# Editing a nanobody against a putative pterin-4-alpha-carbinolamine dehydratase

The target is a putative bacterial pterin-4-alpha-carbinolamine dehydratase.

Target sequence: MTTADELRARHCTPQTQALPEARVAALLALLDGWQREGKAIVRTFSFPYYAATLGFVNRIAPMIHEQDHHPELTVTYNRCTVRYWTHSVDGGQGGLSENDFICAARIDALYREAL

Starting nanobody, numbered sequentially along the chain: QVQLVESGGGLVQAGGSLRLSCTASGYDGGFAIMAWYRQAPGKERELVAAITFRGRAAYADSVKGRFTISRDNTKNTVSLQMDSLKPEDTAVYYCNALTGDDSSPDGEEFWGQGTQVTVSS

Co-folded model of the target and the binder:
């Protein structure tokens, strides 16, 4: 049985098939603050000022590099929006894989530690 | 051999209720996820609700507050209570189950044959 802590402990691996929709729904329900947006999941993290926002980006960067699974990041003065999907699944059509949820859970934990 | 058997479909007037049930056989472990999908004529099959082994449920926006998914792990049964039914809920409803183990979220996917739900105005 999968928990957010168990997801966070997993490592990204090459993925070729998008997750079944029931699996996506169950995994998304584990993660507060993440929402489905088309073929992606998205969360916006808020901060008091730009240096703190960039500090968060610098804090998550080592995890992103280690997992070799990259999000789209949008950074404003006081917000960082993280958008995850897996481009390689379903023959390049793209979609959601376990990797997207692993990295989302890891980013949530890194955010909580920075508070 | 895993088999999923749905029951409880039928004809109901708008505003009415139905309860769908699905029992799985031929699998010795607990399913990681059980779910209900539906497919209306001319439309793609869509997820209606899903429930994990521990009972955490997720719902499509179109059915939130009206439908309730539940499961009985001792009987390998998943149910869908459908209240306040609308004509747009008319579809074939399919039971779905996903296996898996603690080391892999990817498991085998099994489908029932479907049960018709028709909501008249």
């Amino acid at each position: 049985m999968t928990t957010a802590d168990e997801l966070r402990a997993r490592h990204c691996t090459p993925q070729t098939q998008a997750l079944p929709e029931a699996r996506v729904a169950a995994l998304l329900a584990l993660l507060d603050g993440w929402q489905r947006e088309g073929k992606a999941i998205v969360r916006t993290f808020s901060f008091p000022y730009y240096a703190a926002t960039l500090g968060f980006v610098n804090r998550i960067a080592p995890m992103i590099h280690e997992q070799d699974h990259h999000p789209e990041l949008t950074v404003t003065y006081n917000r960082c929006t993280v958008r995850y999907w897996t481009h390689s699944v379903d023959g390049g059509q793209g979609g959601l894989s376990e990797n997207d949820f692993i990295c989302a859970a890891r980013i949530d934990a890194l955010y909580r530690e920075a508070l | 051999q895993v088999q999923l058997v749905e029951s409880g479909g039928g004809l109901v007037q708008a505003g009415g209720s139905l309860r769908l049930s699905c029992t799985a056989s031929g699998y010795d472990g607990g399913f990681a996820i059980m779910a209900w999908y539906r497919q209306a004529p001319g439309k793609e099959r869509e997820l209606v609700a899903a429930i994990t082994f521990r009972g955490r449920a997720a719902y499509a926006d179109s059915v939130k507050g009206r439908f309730t998914i539940s499961r009985d792990n001792t009987k390998n049964t998943v149910s869908l209570q459908m209240d306040s039914l609308k004509p747009e809920d008319t579809a074939v409803y399919y039971c779905n189950a996903l296996t898996g183990d603690d080391s892999s979220p990817d498991g085998e996917e099994f489908w029932g044959q479907g049960t018709q739900v028709t909501v008249s105005s």

All structures and binding effects here are model predictions, not experimental measurements.

## 1. N96V

Swapping the polar asparagine at the base of the binder's CDR3 for valine gives a predicted loss. Neither the starting design nor this variant docks reliably, so there are no contacts to explain it. The start remains the working design.

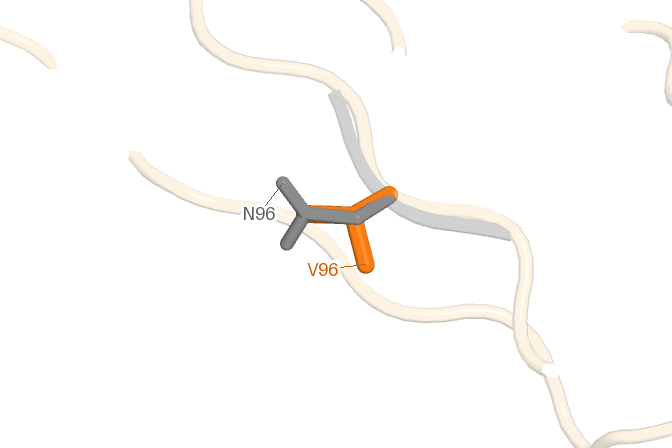
N96V with the old binder laid onto the new pose, old side chain gray and new orange; target residues would be blue, but none is close enough to draw. Only one of the repeated predictions is pictured each time, with dashes for its possible hydrogen bonds; some don't hold up in repeat predictions, and the text doesn't count them.

## 2. L98G

L98G, in CDR3, is a predicted loss. Glycine removes a hydrophobic side chain and loosens the backbone, but with the pose still uncertain, neither effect can be tied to the result. L98 stays.

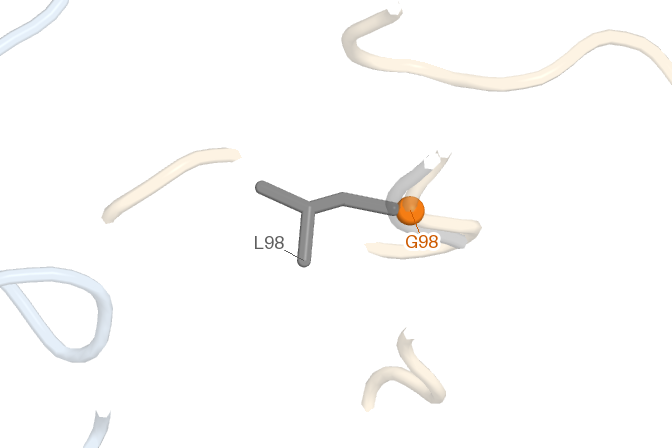
L98G with the old binder laid onto the new pose and no target residue near enough to show.

## 3. F53W

Enlarging this CDR2 aromatic to tryptophan brings a predicted loss. The bigger ring does not settle the binder on the target, and F53 is kept.

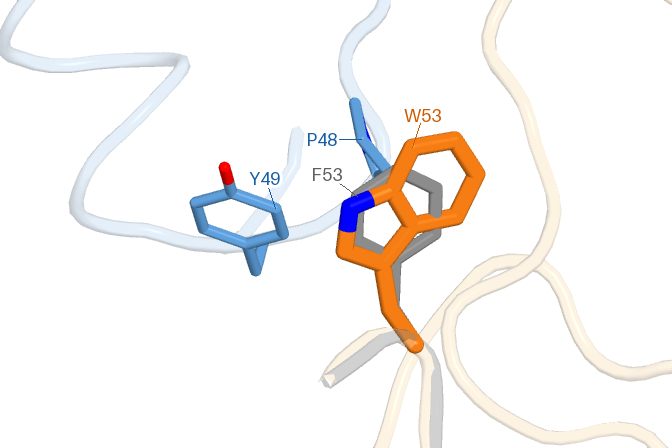
F53W with the old binder laid onto the new pose, beside target P48 and Y49.

## 4. R56Y

The CDR2 edit R56Y comes out as a predicted loss. It trades a flexible, positive side chain for a neutral ring, again without a dependable pose to interpret. The edit is dropped.

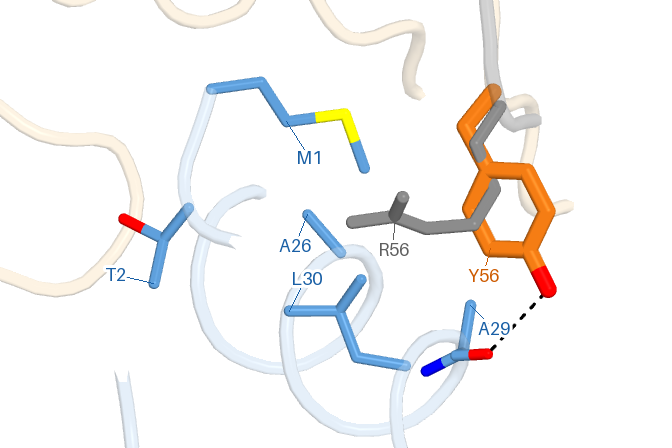
R56Y with target M1, T2, A26, A29 and L30.

## 5. L98F

Phenylalanine at CDR3 position 98 is also a predicted loss, and the placement stays unresolved. Neither removing nor enlarging the leucine has helped, so the working design is still the start.

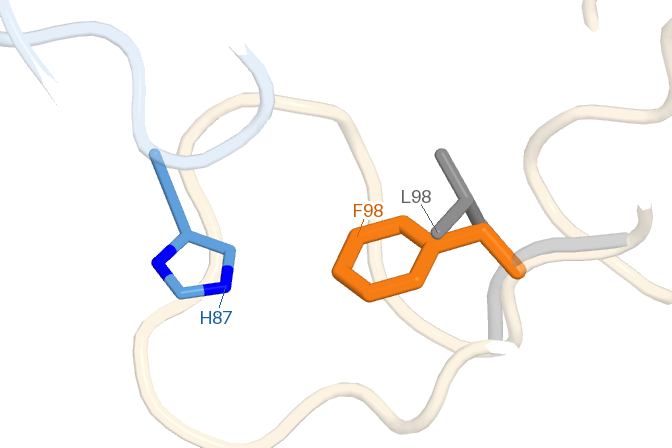
L98F with the old binder laid onto the new pose, near target H87.

## 6. R54K

R54K, in CDR2, produces a large predicted gain. The binder now has a credible pose, with K54 resting against the target's N-terminal M1. Lysine keeps the positive charge but replaces the broad guanidinium with a compact amine, which may fit better there. That small contact hardly explains so big a change, though. This variant becomes the working design.

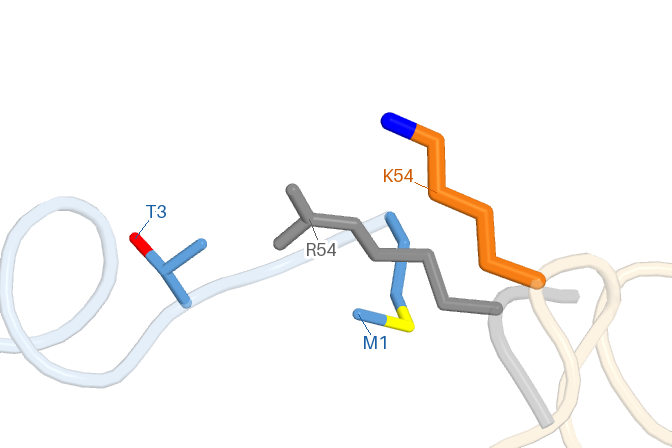
R54K with target M1 and T3.

## 7. S104G

Changing CDR3's S104 to glycine causes a large predicted loss. The S104 backbone was hydrogen bonded to target R23, and the variant has no reliable pose. Glycine can make the same backbone bond, so a possible cause is added flexibility in this version of the loop. The working design keeps serine.

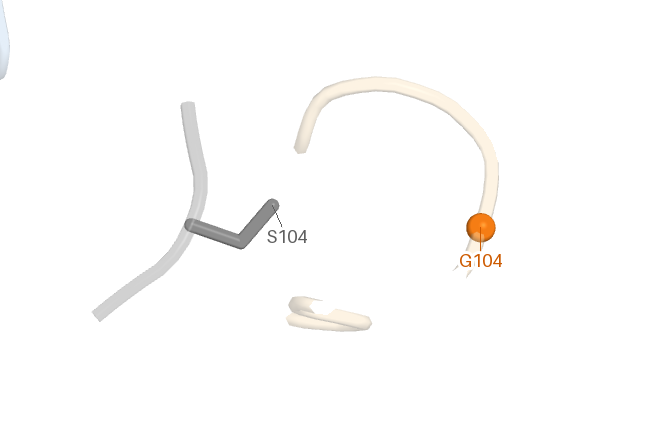
S104G with the variant laid onto the earlier design's pose and no target residue within drawing range.

## 8. S103V

S103V, in CDR3, yields a predicted gain. Serine hydrogen bonded to target R10 and E98. Valine gives up those bonds but packs against both residues, along with target T2, L7 and L27. Binder R56 also comes into contact with target A29.

The leucines and the aliphatic stretches of the charged side chains offer nonpolar surface, which probably rewards a branched hydrocarbon more than a hydroxyl. V103 is carried forward.

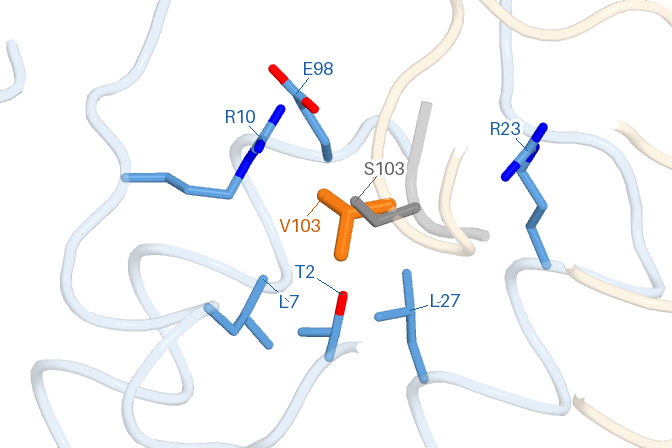
S103V among target T2, L7, R10, R23, L27 and E98.

## 9. D102M

Methionine in place of CDR3's D102 adds another predicted gain. Aspartate touched and hydrogen bonded to target T2. M102 instead lies against A26 and L27 on a target helix, with its backbone bonded to target R23. A flexible, nonpolar side chain plausibly suits that surface better than a carboxylate.

The loop's other contacts shift too: binder V103 leaves target T2 and L27 and picks up E6, while binder T99 loses its backbone bond to target R23. M102 joins the working design.

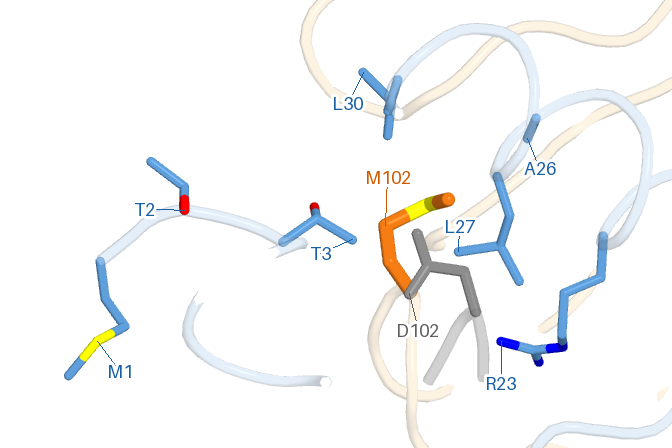
D102M with target M1, T2, T3, R23, A26, L27 and L30.

## 10. D106L

D106L, further along CDR3, results in a large predicted loss. Neither side chain touches the target consistently, so the contacts do not explain it. Aspartate may support the loop's shape, or simply tolerate solvent better than leucine. It stays.

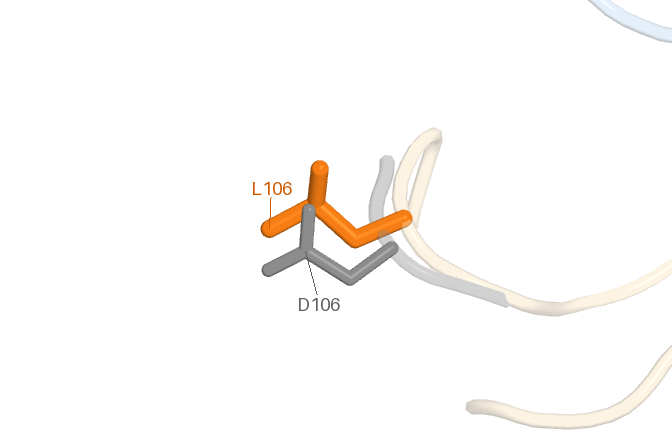
D106L with the old binder laid onto the new pose and no target residue close enough to appear.

## 11. D101Y

With D101Y in CDR3, the outcome is a large predicted loss. The D101 backbone hydrogen bonds to target R23, whereas the tyrosine variant cannot be placed with confidence. The small acidic side chain may help position that backbone in a way a bulky ring cannot. The edit is discarded.

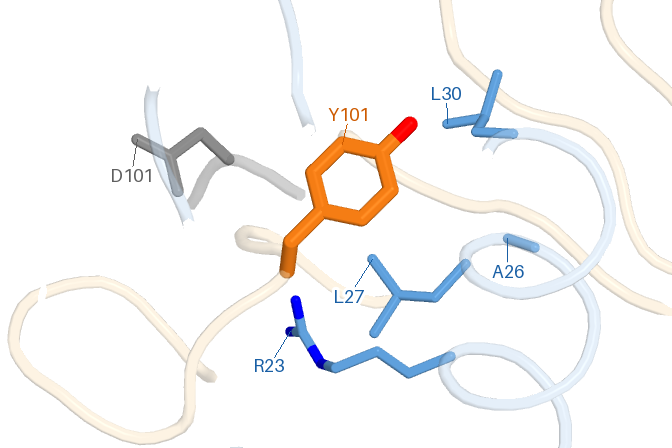
D101Y with the variant laid onto the earlier design's pose, showing target R23, A26, L27 and L30.

## 12. I33L/R56Y/L98F

Together, these edits in CDR1, CDR2 and CDR3 give a large predicted loss. At binder position 33, leucine keeps target A22 and R23 but loses A26. Tyrosine at 56 keeps target L30 but gives up arginine's packing and hydrogen bond to the backbone at target A29. Phenylalanine at 98 keeps target R23 but loses P20. Binder V103 also trades target E6 for L27.

The new shapes seem to fit the helix less closely, but no single edit can be blamed. R56Y and L98F were each unfavorable alone, though in a design without a settled pose. None is kept.

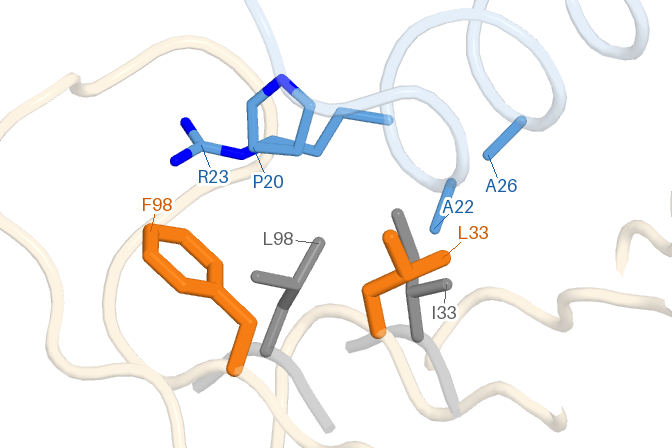
The I33L and L98F edits with target P20, A22, R23 and A26.

## 13. D101R

Reversing the charge at CDR3 position 101 leads to a large predicted loss. As with tyrosine, the reliable pose disappears, and with it the backbone bond to target R23. Repulsion from target R10 and R23 could contribute, but neutral tyrosine fares poorly too. The likelier shared cause is replacing a small acid with something much larger. D101 remains.

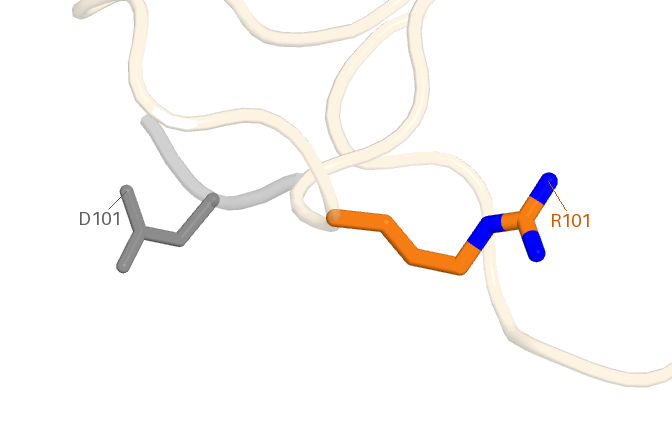
D101R with the variant laid onto the earlier design's pose and no target residue near enough to draw.

## 14. E109M

E109M, late in CDR3, registers a large predicted loss. Both side chains touch target P20, so the contact changes lie elsewhere. Binder T99 regains its backbone bond to target R23, and binder D101 forms a salt bridge with target R10. Binder V103 moves from target E6 to L27, while binder I33 loses target A26 and framework Y37 loses target A22.

The binder may be shifting on the helix at a cost the new polar bonds do not cover. E109 is retained.

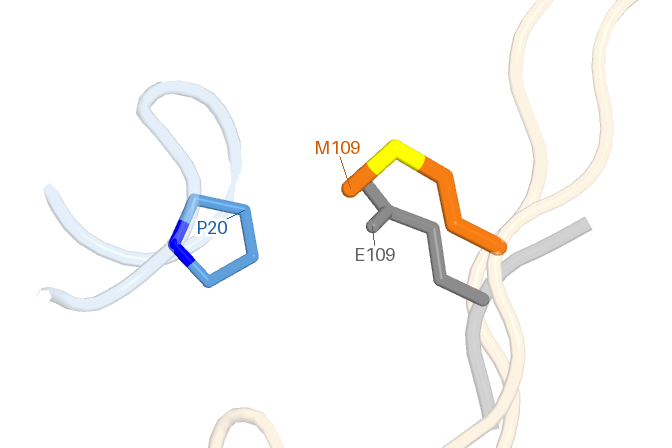
E109M beside target P20.

## 15. R56I/S104G/P105S

This combination of CDR2 and CDR3 edits delivers a predicted gain. I56 keeps a hydrophobic contact with target L30 but drops arginine's interactions with target A29. Binder S104 had only grazed target R23 by this stage, and G104 now makes a backbone hydrogen bond to target E98. Binder P105 brushed target R10 and E98, while S105 only brushes E98.

Glycine and the removal of proline may let the loop turn toward target E98, but the edits cannot be credited separately. S104G alone was a large predicted loss before M102 and V103 were present, so its effect appears to depend on its surroundings. All three edits enter the working design.

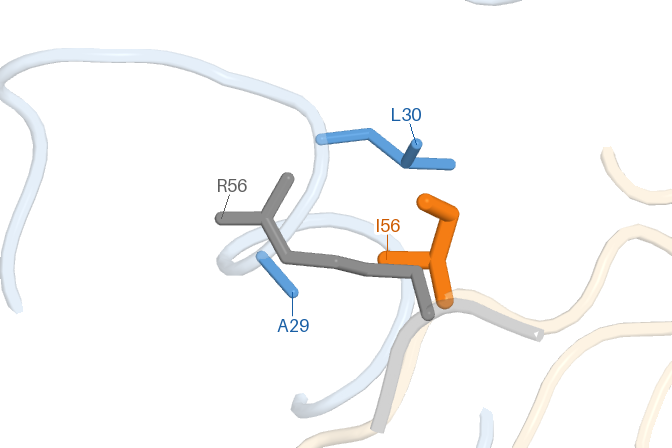
The R56I edit with target A29 and L30.

## 16. V103D

Putting aspartate at CDR3 position 103 gives a large predicted loss. Valine packed against target E6, L7 and R10, and aspartate keeps only R10. Binder K54 regains target M1 and binder T99 bonds to target R23 through its backbone, without making up the difference.

A carboxylate might seem a good partner for arginine, but here it would sit near a leucine and the acidic target E6 and E98. Together with the serine comparison, this suggests a preference for nonpolar packing. V103 stays.

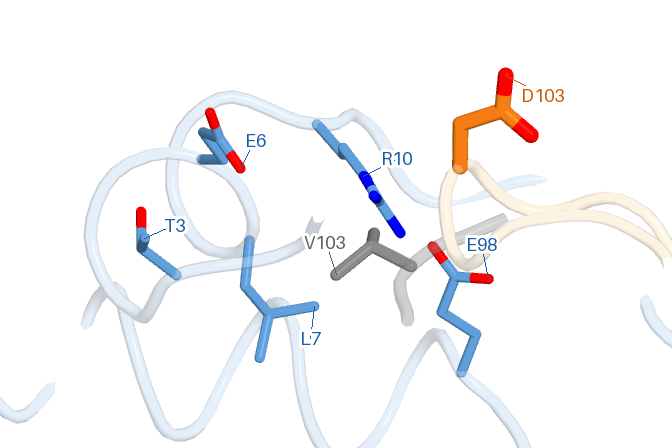
V103D with target T3, E6, L7, R10 and E98.

## The final design

The best design is variant 15, carrying R54K/R56I/D102M/S103V/S104G/P105S. It has a confidently modelled interface and shows a large predicted gain over the start.

Final sequence: QVQLVESGGGLVQAGGSLRLSCTASGYDGGFAIMAWYRQAPGKERELVAAITFKGIAAYADSVKGRFTISRDNTKNTVSLQMDSLKPEDTAVYYCNALTGDMVGSDGEEFWGQGTQVTVSS

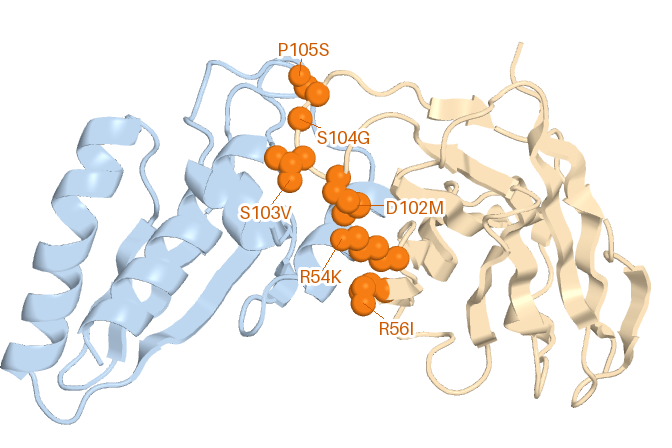
The final complex, with the target pale blue, the binder pale orange and side chains that differ from the start as orange spheres.

## What this target wants from a binder

The predictions favor nonpolar coverage of the target helix from E21 to L30. Binder I33 covers target A22, R23 and A26. Framework Y37 and L47 meet target E21 and A22, with Y37 also hydrogen bonding to the A22 backbone. The small binder residues A50 and A58 sit against target A22 and A25 respectively, while binder L98 and I56 flank the site at target P20 and L30.

In CDR3, they favor a flexible hydrophobe at 102 against target A26 and L27, and a small branched one at 103 against target E6, L7 and R10. The loop's hydrogen bonds come from its backbone: binder D101 and M102 to target R23, and binder G104 to target E98. Lysine is preferred to arginine at binder position 54, although it has no steady contact in the final model.

They disfavor bulky replacements for binder D101, polar or acidic residues at 103, and the hydrophobic swaps D106L and E109M. Aromatics at 56 and 98 bring no predicted benefit, and glycine at 104 is supported only alongside the other final edits.